# Mutations in a nanobody designed against a Methylobacteriaceae glutathione S-transferase

The target is glutathione S-transferase from Methylobacteriaceae.

Target sequence: MITVFHAPRTRSLRVLWMLEEMGLPYEVRLVDFPRHRSDAEFMRLNPAGSIPVLRDGDVVISESTAIIEYLVARYGPTSLAPQPSETAYPSYLQYFHFGEASLAGPMTVVAHCWFMGPEDQRENAGVEAARTIFRARLPAIQSRLEEHDYLAGSAFTAADVSVVYALGLGQALRAVETYAPVIQDYLARCRARPGFQRALLK

Starting nanobody (VHH), numbered sequentially along the chain: QVQLVETGGGLVQPGGSLKLSCAASGSIFSRYFMGWYRQAPGKQRELVATMFTDGSTESEDSVKGRFTISRDNAKNTVYLQMNSLKPEDTAVYYCNAIDVRNIFADYWGQGTQVTVSS

Computed backbone of the complex, before any changes:
């Protein structure tokens, strides 16, 4: 049985979405973000205290993108992850990691200050630097989407699962008020998927 | 922003039927996905039925076969048809819309009371 330790609107949304797109059965264990670090059971599963955590029998794994790679390797193959021999694989790999390393990473700084830091430090120079970094990386997304419907090419993949979540953070944490039209249309296409909508309701 | 108004609640006997309406102040069609939730006194709010942006629907197991969600796009209205009502269906029913363009913003109506008692 696959169990996801989940809090609404956190990176665990990527994992739930991927499970829905793959049609895999799972259960959800809700954790109380940001107070989950006081949960001794959760901290034993992941001493780093980050969300998500996935349990699959004896396997316990954190890091939303690593969890997705685990699901693909364990329960695939799936059209949601190009094989290394496919033409789409380098772009798939690049954007899969871009969503976490280049986009969600800087937004974690903003989220920390907003939800876990002192109230008088919700906005500070570090928060604005993180937003500036996020915005500076958007041309890579925009340029790709001007030529392709999805980040790995013509088909939806886990690269989109990774990046769509991060773009949501960018808007929620005020790095961007409104994305360029091509990005807005892309977000609408991805979020219209029933798998996304089921995951968001968990 | 969208504003949501629920109507159609009331008192009904067990086995009876009600149709709830959720009128939206703007177009909800392809931009929002919609749900009906309910909250009984002292209980957590729970999802009852979902209308996805593509028009497909799902009802939760507790009400499957009895409750049906539907929509009228011209009226910007989502409905919940409730049949074979039971006392455990007594709750305040809320409609909810989540904007696919900003998933961290969702909108709730004020709710409508449904009471199932003899």
């Amino acid at each position: 049985m696959i169990t996801v330790f989940h809090a609404p609107r956190t990176r665990s949304l990527r994992v739930l979405w991927m499970l829905e797109e793959m049609g895999l059965p799972y259960e959800v264990r809700l954790v109380d973000f940001p107070r989950h670090r006081s949960d001794a059971e959760f901290m034993r599963l992941n001493p780093a205290g980050s969300i998500p955590v996935l349990r699959d029998g004896d396997v316990v794994i954190s890091e939303s993108t690593a969890i997705i790679e685990y699901l693909v390797a364990r329960y695939g193959p799936t059209s949601l992850a190009p094989q290394p021999s496919e033409t789409a694989y380098p772009s798939y790999l690049q954007y899969f990691h871009f969503g976490e390393a280049s986009l969600a990473g800087p937004m974690t700084v903003v989220a920390h200050c907003w939800f876990m830091g002192p109230e008088d430090q919700r906005e500070n120079a570090g928060v604005e630097a993180a937003r500036t970094i996020f915005r500076a990386r958007l041309p890579a997304i925009q340029s790709r989407l001007e030529e392709h419907d999805y980040l790995a090419g013509s088909a939806f993949t886990a690269a989109d699962v990774s990046v769509v979540y991060a773009l949501g953070l960018g808007q929620a944490l005020r790095a961007v008020e409104t994305y360029a039209p091509v990005i807005q249309d892309y977000l609408a296409r991805c979020r219209a998927r029933p798998g996304f909508q089921r995951a968001l309701l968990k | 922003q969208v504003q949501l108004v629920e109507t159609g609640g009331g008192l009904v006997q067990p086995g009876g039927s009600l149709k709830l309406s959720c009128a939206a102040s703007g177009s909800i069609f392809s931009r929002y996905f919609m749900g009906w939730y309910r909250q009984a006194p002292g209980k957590q709010r729970e999802l009852v039925a979902t209308m996805f942006t593509d028009g497909s629907t799902e009802s939760e197991d507790s009400v499957k076969g009895r409750f049906t969600i539907s929509r009228d796009n011209a009226k910007n209205t989502v409905y919940l048809q409730m049949n074979s009502l039971k006392p455990e269906d007594t709750a305040v029913y809320y409609c909810n819309a989540i904007d696919v363009r900003n998933i961290f913003a969702d909108y709730w109506g004020q709710g409508t009371q449904v009471t199932v008692s003899s």

All structures and outcomes described here are computed from models of the binding interface, and none is measured.

## p.Phe52Trp

The p.Phe52Trp variant is a much poorer predicted binder than the starting design, which serves as the first reference. In that design, Phe52 of the binder's CDR2 lies against the helical target residues Gln197 and Arg198. With tryptophan, the complex cannot be modelled reliably. The larger indole ring may not fit where the phenyl ring sits, although no dependable structure is available to show a clash.

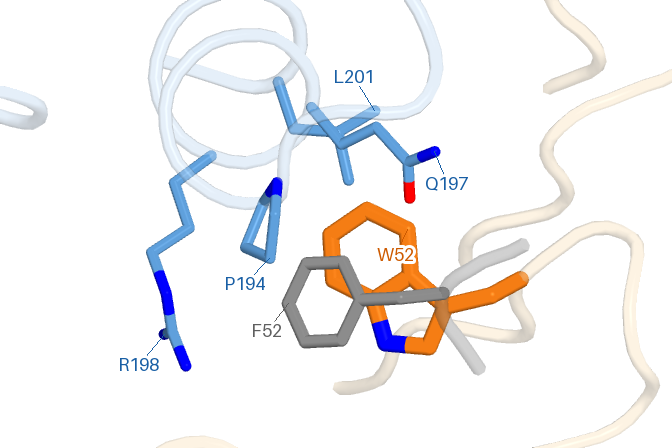
Close-up of p.Phe52Trp with target Pro194, Gln197, Arg198 and Leu201, showing the old side chain in gray, the new one in orange and the target's residues in blue. Only one of the repeated predictions is pictured each time, with dashes for its possible hydrogen bonds; the text follows the consensus of the predictions, so the two can differ.

## p.Phe52Tyr

Tyrosine at binder position 52 gives a poorer predicted binder than the reference. Like phenylalanine, it rests on target Gln197 and Arg198, so the contacts do not explain the decline. One possibility is that the added hydroxyl takes up room and sheds water without a compensating hydrogen bond.

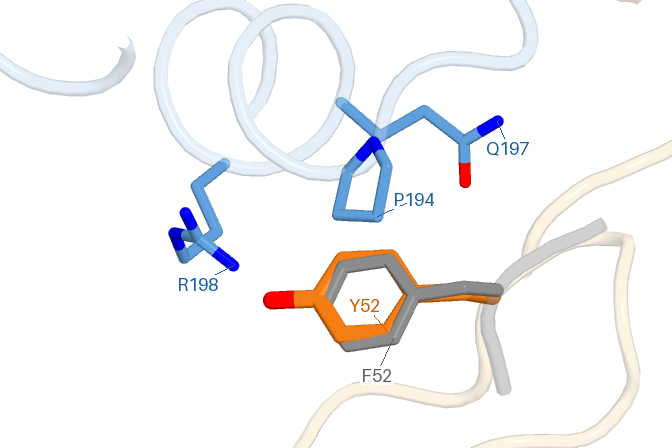
Close-up of p.Phe52Tyr with target Pro194, Gln197 and Arg198.

## p.Glu58His

With p.Glu58His, the nanobody is a far poorer predicted binder. Glu58, in the binder's CDR2, both packs against target Arg198 and forms a salt bridge with it, whereas the histidine variant yields no trustworthy placement on the target. Histidine is mostly uncharged at neutral pH and cannot stand in for a carboxylate, so loss of the charge pair is a likely cause.

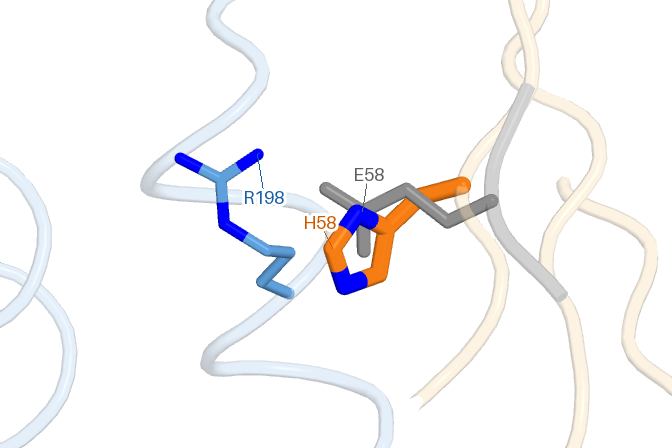
Close-up of p.Glu58His with target Arg198.

## p.Phe33Trp

The CDR1 mutation p.Phe33Trp makes a poorer predicted binder. The binder's Phe33 contacts target Gln197, Leu200 and Leu201. Tryptophan keeps Gln197 and Leu200 but trades Leu201 for Phe196. Nearby, binder Thr53 loses its backbone and side-chain hydrogen bonds to target Gln197, and binder Phe52 comes away from target Arg198. The bulkier ring appears to find its place at the expense of CDR2.

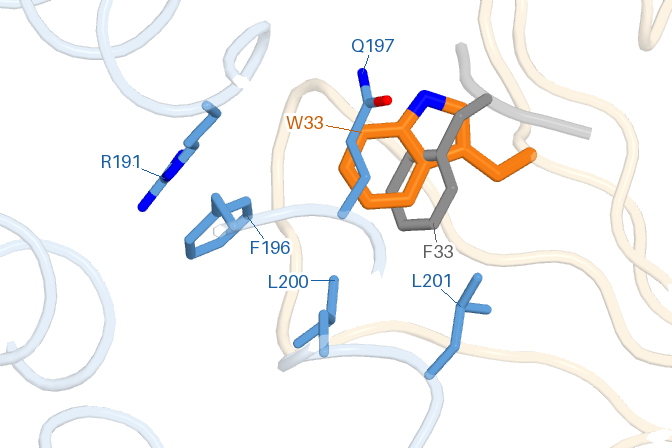
Close-up of p.Phe33Trp with target Arg191, Phe196, Gln197, Leu200 and Leu201.

## p.Asp54Asn/p.Asp106Asn

The p.Asp54Asn/p.Asp106Asn variant is a better predicted binder and becomes the reference. In the binder's CDR2, Asp54 has no consistent target contact, and Asn54 only grazes target Pro194. In CDR3, residue 106 brushes target Arg9 both before and after mutation. Elsewhere, the binder's framework residue Tyr37 gains packing against target Leu201, while binder Phe104 loses target Leu169.

Both mutations remove a negative charge at the edge of the interface with little change in shape. These slight contacts offer no clear explanation for the gain, and neither mutation can be credited alone.

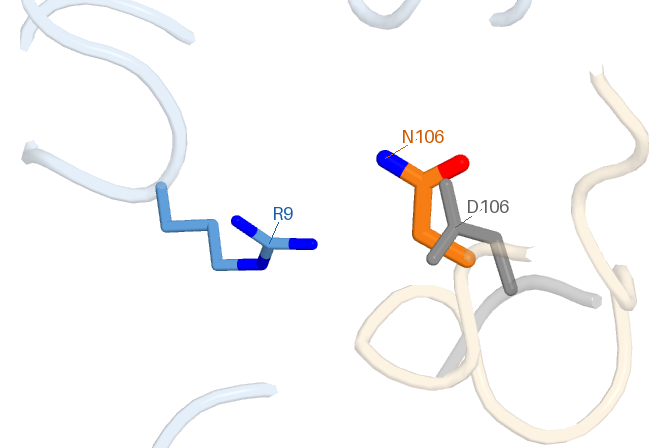
Close-up of p.Asp106Asn with target Arg9.

## p.Arg101Glu

Introducing p.Arg101Glu into CDR3 yields a poorer predicted binder than the new reference. The binder's Arg101 makes only glancing contact with target Gln171, Gln184 and Arg191, and glutamate retains equally light contact with Gln171 and Arg191. No salt bridge forms with target Arg191 despite the complementary charge. Binder Phe104 even regains target Leu169, so the contacts leave the decline unexplained.

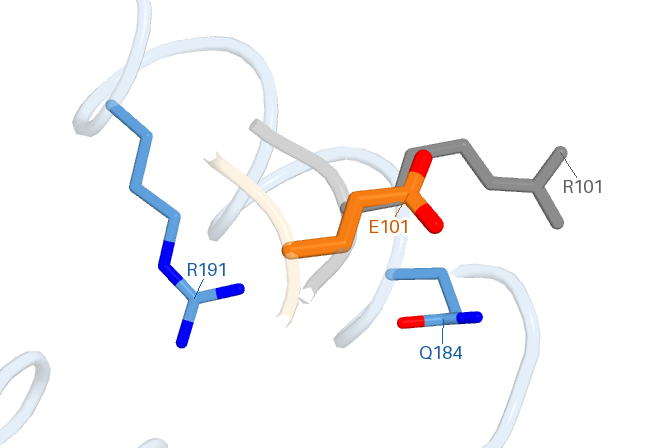
Close-up of p.Arg101Glu with target Gln184 and Arg191.

## p.Phe52Val/p.Ile103Arg/p.Phe104Tyr

The combination p.Phe52Val/p.Ile103Arg/p.Phe104Tyr is a much poorer predicted binder. In the reference, binder Phe52 covers target Pro194, Gln197 and Arg198. In CDR3, Ile103 lies against target Arg191, Phe196 and Leu200, and Phe104 against target Arg9, Gly168 and Ala172. The variant has no reliably modelled binding position.

Valine removes an aromatic face, arginine brings positive charge to a largely nonpolar patch beside target Arg191, and tyrosine adds a hydroxyl to a packed ring. Any of these could contribute, and their effects cannot be separated.

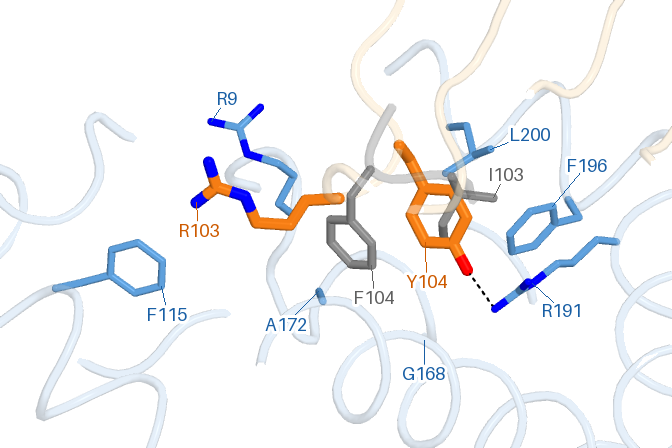
Close-up of p.Ile103Arg and p.Phe104Tyr with target Arg9, Phe115, Gly168, Ala172, Arg191, Phe196 and Leu200.

## p.Phe33Tyr

A better predicted binder results from p.Phe33Tyr, which is carried forward in the reference. Like tryptophan at this binder position, tyrosine keeps target Gln197 and Leu200 and exchanges Leu201 for Phe196. Unlike tryptophan, it leaves the hydrogen bonding of binder Thr53 intact, which suggests that the smaller ring is compatible with CDR2.

Other contacts shift as well. Binder Gln44 packs against target Leu30 and hydrogen-bonds to its backbone, and binder Glu60 forms a salt bridge with target Lys202. Binder Val100 loses its backbone hydrogen bond to target Arg191. The gain may therefore reflect a small adjustment of the whole nanobody on the target.

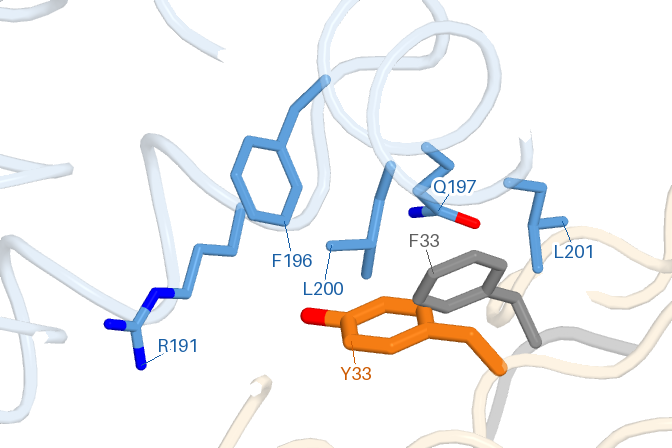
Close-up of p.Phe33Tyr with target Arg191, Phe196, Gln197, Leu200 and Leu201.

## p.Ile103Ala

The p.Ile103Ala mutation leaves a far poorer predicted binder. Alanine at this CDR3 position still touches target Phe196 and Leu200, as isoleucine does, although binder Thr53 no longer packs against target Gln197. A methyl group buries much less surface than an isoleucine side chain, so the hydrophobic patch is probably underfilled even though the same partners are within reach.

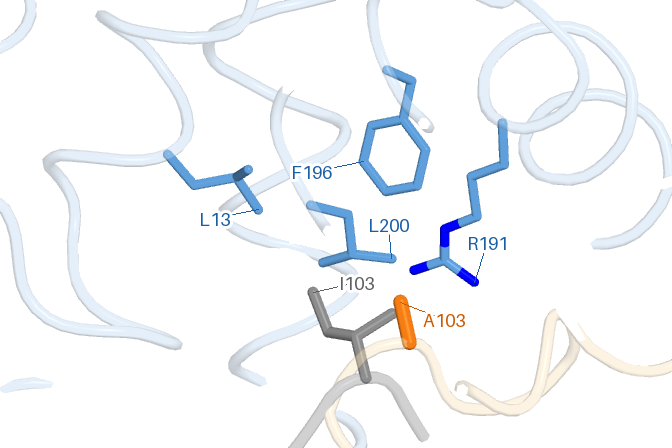
Close-up of p.Ile103Ala with target Leu13, Arg191, Phe196 and Leu200.

## p.Phe104Lys

Lysine in place of the binder's Phe104 makes a much poorer predicted binder. The phenyl ring lies between target Arg9, in a loop, and the helical target residues Gly168, Leu169 and Ala172. No credible arrangement of the complex emerges for the lysine variant. A positive charge is probably ill suited to this site, where it would face both nonpolar surface and the like charge of Arg9.

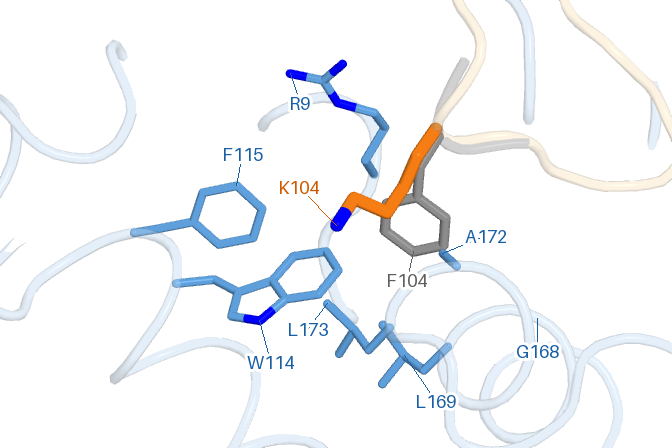
Close-up of p.Phe104Lys, with the variant superimposed on the reference's pose, showing target Arg9, Trp114, Phe115, Gly168, Leu169, Ala172 and Leu173.

## p.Arg101Glu with Tyr33

When p.Arg101Glu is made in the reference carrying Tyr33, the variant is a comparable predicted binder, and the reference is retained. Arginine and glutamate at this binder position each just skim target Gln171, so the charge seems to matter little here. The earlier penalty for the same mutation thus appears to depend on the background, in which Arg101 also lay near target Gln184 and Arg191.

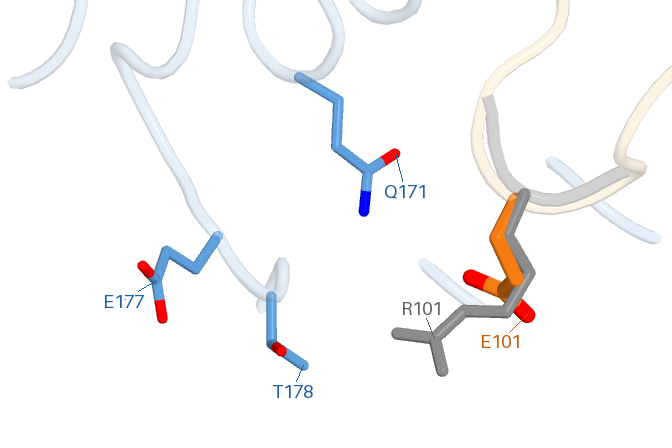
Close-up of p.Arg101Glu with target Gln171, Glu177 and Thr178.

## p.Tyr33Leu/p.Asn102Asp/p.Phe104Met

Together, p.Tyr33Leu/p.Asn102Asp/p.Phe104Met produce a better predicted binder, and all three enter the reference. Binder Leu33 keeps target Gln197 and Leu200, gives up Phe196 and restores contact with Leu201. In CDR3, Asn102 lightly touches target Ala172, whereas Asp102 has no persistent partner. Met104 holds on to target Arg9 and Ala172 but not to Gly168 or Leu169.

Binder Val100 now packs against target Gln197 and Leu200. Meanwhile, binder Gln44 loses its contacts with target Leu30, and binder Glu58 stops packing against target Arg198 while keeping the salt bridge. The smaller leucine may make room for Val100, and methionine preserves nonpolar character in a more flexible form. No single mutation can be given the credit, but the result shows that neither position 33 nor position 104 needs an aromatic ring in this background.

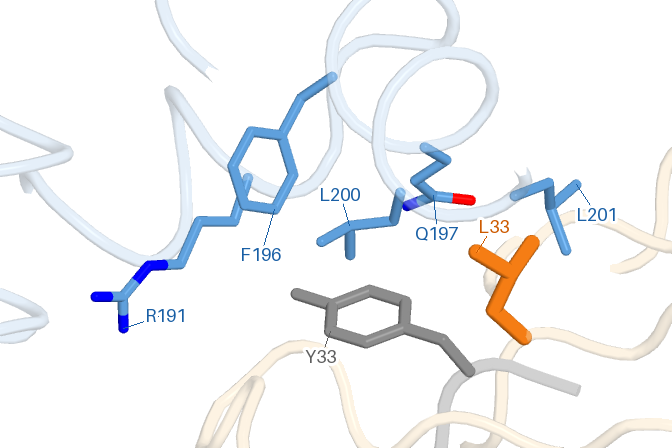
Close-up of p.Tyr33Leu with target Arg191, Phe196, Gln197, Leu200 and Leu201.

## p.Gly35Arg/p.Phe52Leu

Relative to this reference, p.Gly35Arg/p.Phe52Leu is a far poorer predicted binder. Gly35, in the binder's CDR1, has no stable contact with the target, and arginine here reaches target Leu201. Binder Leu52 retains target Pro194 and Gln197 but loses the contact that phenylalanine makes with Arg198.

Binder Ile103 gains target Phe196, but the losses are broader. In the binder's framework, Tyr37 loses its hydrogen bond to the backbone of target Leu201, and Leu47 no longer packs on that residue. The salt bridge between binder Glu58 and target Arg198 also disappears. Arg35 may crowd the framework away from Leu201, and Leu52 may leave Arg198 unsupported, though neither mutation is tested alone.

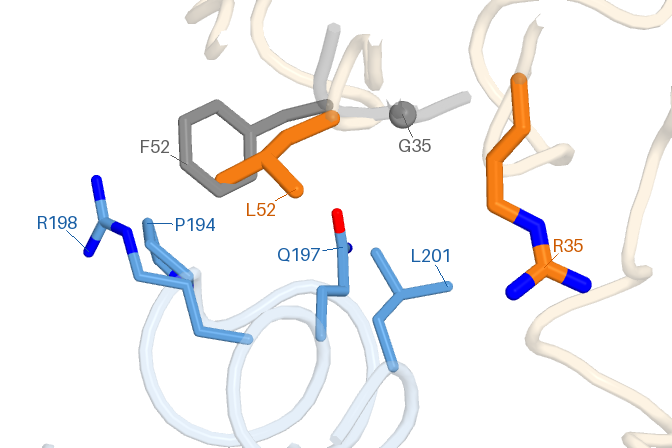
Close-up of p.Gly35Arg and p.Phe52Leu with target Pro194, Gln197, Arg198 and Leu201.

## p.Leu33Phe/p.Arg101Ala

The p.Leu33Phe/p.Arg101Ala variant is a poorer predicted binder. Phenylalanine and leucine at binder position 33 share the same target partners, Gln197, Leu200 and Leu201. Binder residue 101 stays peripheral, brushing target Arg191 as arginine and both Gln184 and Arg191 as alanine.

The main differences lie elsewhere in CDR3. Binder Val100 leaves target Gln197 and Leu200 for Arg191, Ile103 gains target Arg191 and Phe196, and Met104 loses target Arg9. This is consistent with a ring at position 33 displacing Val100, but an effect of p.Arg101Ala cannot be excluded.

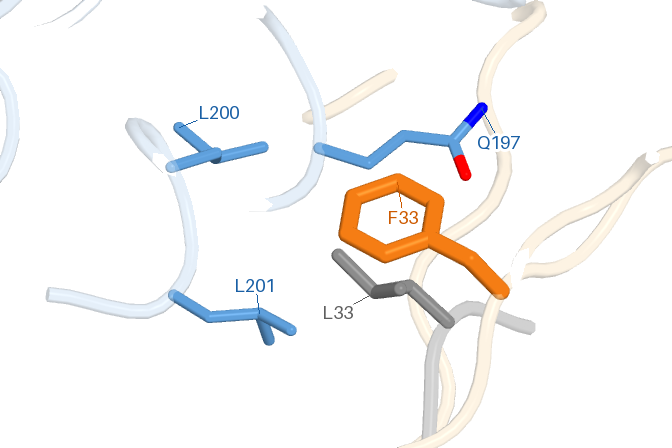
Close-up of p.Leu33Phe with target Gln197, Leu200 and Leu201.

## p.Ile103Leu

Exchanging isoleucine for its isomer in p.Ile103Leu gives a better predicted binder, which takes over as the reference. Binder Ile103 rests on target Leu200, while Leu103 instead lies against target Gly168 and Leu169, the residues that binder Phe104 once covered. Leucine branches one carbon farther from the backbone, which may let it reach the helix surface left open by Gly168's lack of a side chain. Target Leu200 remains covered by binder Leu33, Ile98 and Val100.

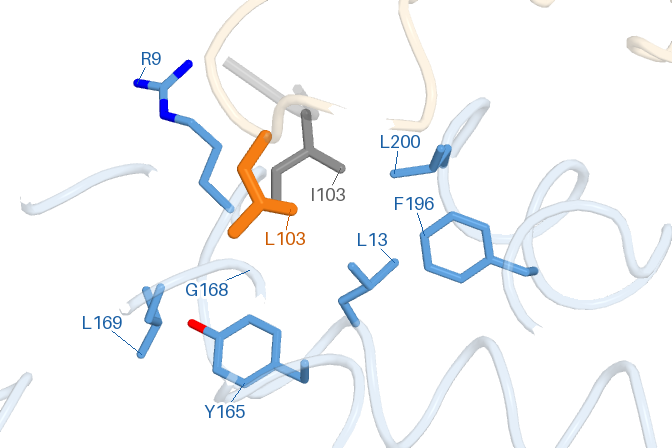
Close-up of p.Ile103Leu with target Arg9, Leu13, Tyr165, Gly168, Leu169, Phe196 and Leu200.

## p.Glu58Ile

With p.Glu58Ile, the design is a much poorer predicted binder. The salt bridge from binder Glu58 to target Arg198 is lost, and isoleucine makes no lasting target contact in its place. Binder Leu103 also loses target Leu169. Since both histidine and isoleucine carry large penalties here, the negative charge is probably what this position contributes.

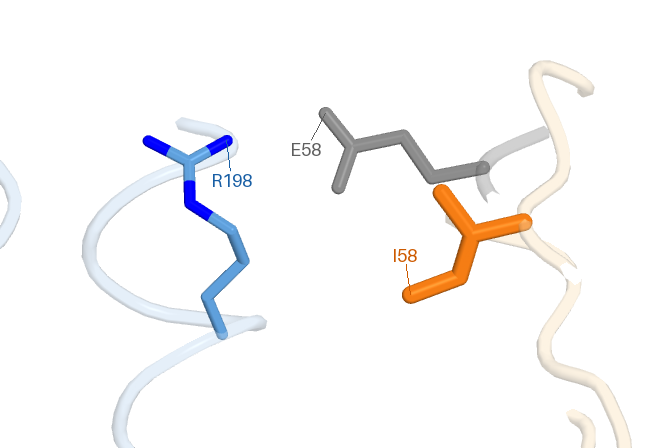
Close-up of p.Glu58Ile with target Arg198.

## p.Leu103Pro

Proline at binder position 103 makes a poorer predicted binder than the leucine reference. The contacts with target Gly168 and Leu169 give way to one with Leu200. Proline is nonpolar, but its compact ring probably cannot reach as far as leucine, and it also constrains the CDR3 backbone. Along with the alanine result, this suggests that the site rewards a longer aliphatic side chain.

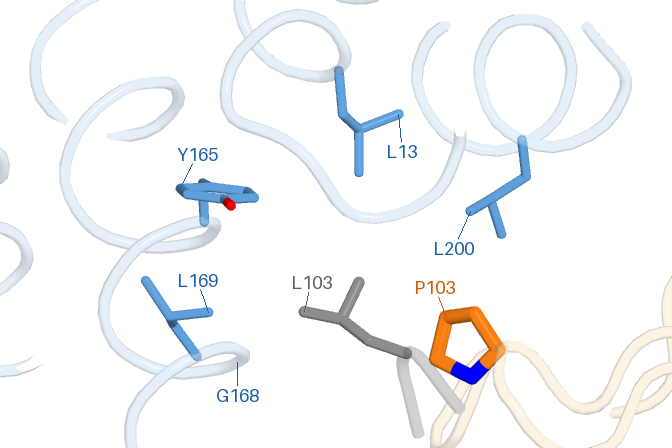
Close-up of p.Leu103Pro with target Leu13, Tyr165, Gly168, Leu169 and Leu200.

## Final design and target preferences

The best design overall is the reference established by p.Ile103Leu. It differs from the start by p.Phe33Leu/p.Asp54Asn/p.Asn102Asp/p.Ile103Leu/p.Phe104Met/p.Asp106Asn and is a far better predicted binder, with a confidently modelled interface.

Final sequence: QVQLVETGGGLVQPGGSLKLSCAASGSIFSRYLMGWYRQAPGKQRELVATMFTNGSTESEDSVKGRFTISRDNAKNTVYLQMNSLKPEDTAVYYCNAIDVRDLMANYWGQGTQVTVSS

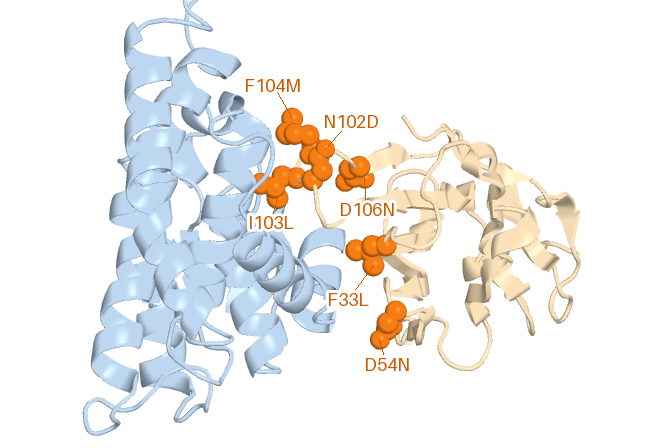
The whole final complex, with the target in pale blue, the binder in pale orange and the side chains that differ from the start as orange spheres.

The predictions favor a binder that grips the helical stretch of the target from Pro194 to Leu201. Phenylalanine is preferred at binder position 52, across target Pro194, Gln197 and Arg198. Beside it, binder Thr53 hydrogen-bonds to target Gln197, and Glu58 supplies the carboxylate for target Arg198. Target Leu200 and Leu201 are covered by binder Leu33, Tyr37, Leu47, Thr50, Ile98 and Val100, with Tyr37 also hydrogen-bonding to the Leu201 backbone. Position 33 accepts a moderately sized side chain, either tyrosine or, in the final combination, leucine.

In CDR3, the predictions favor leucine at position 103 against target Gly168 and Leu169, and an uncharged, hydrophobic residue such as methionine at position 104 against target Arg9 and Ala172. Binder positions 54, 101, 102 and 106 are peripheral, and their contacts are a poor guide to the outcome.

The predictions disfavor tryptophan at binder position 33, larger rings at 52, loss of the acid at 58, alanine or proline at 103, and lysine at 104. Aliphatic residues at 52 and arginine at 35 or 103 also look best avoided, although that evidence comes only from combined mutations.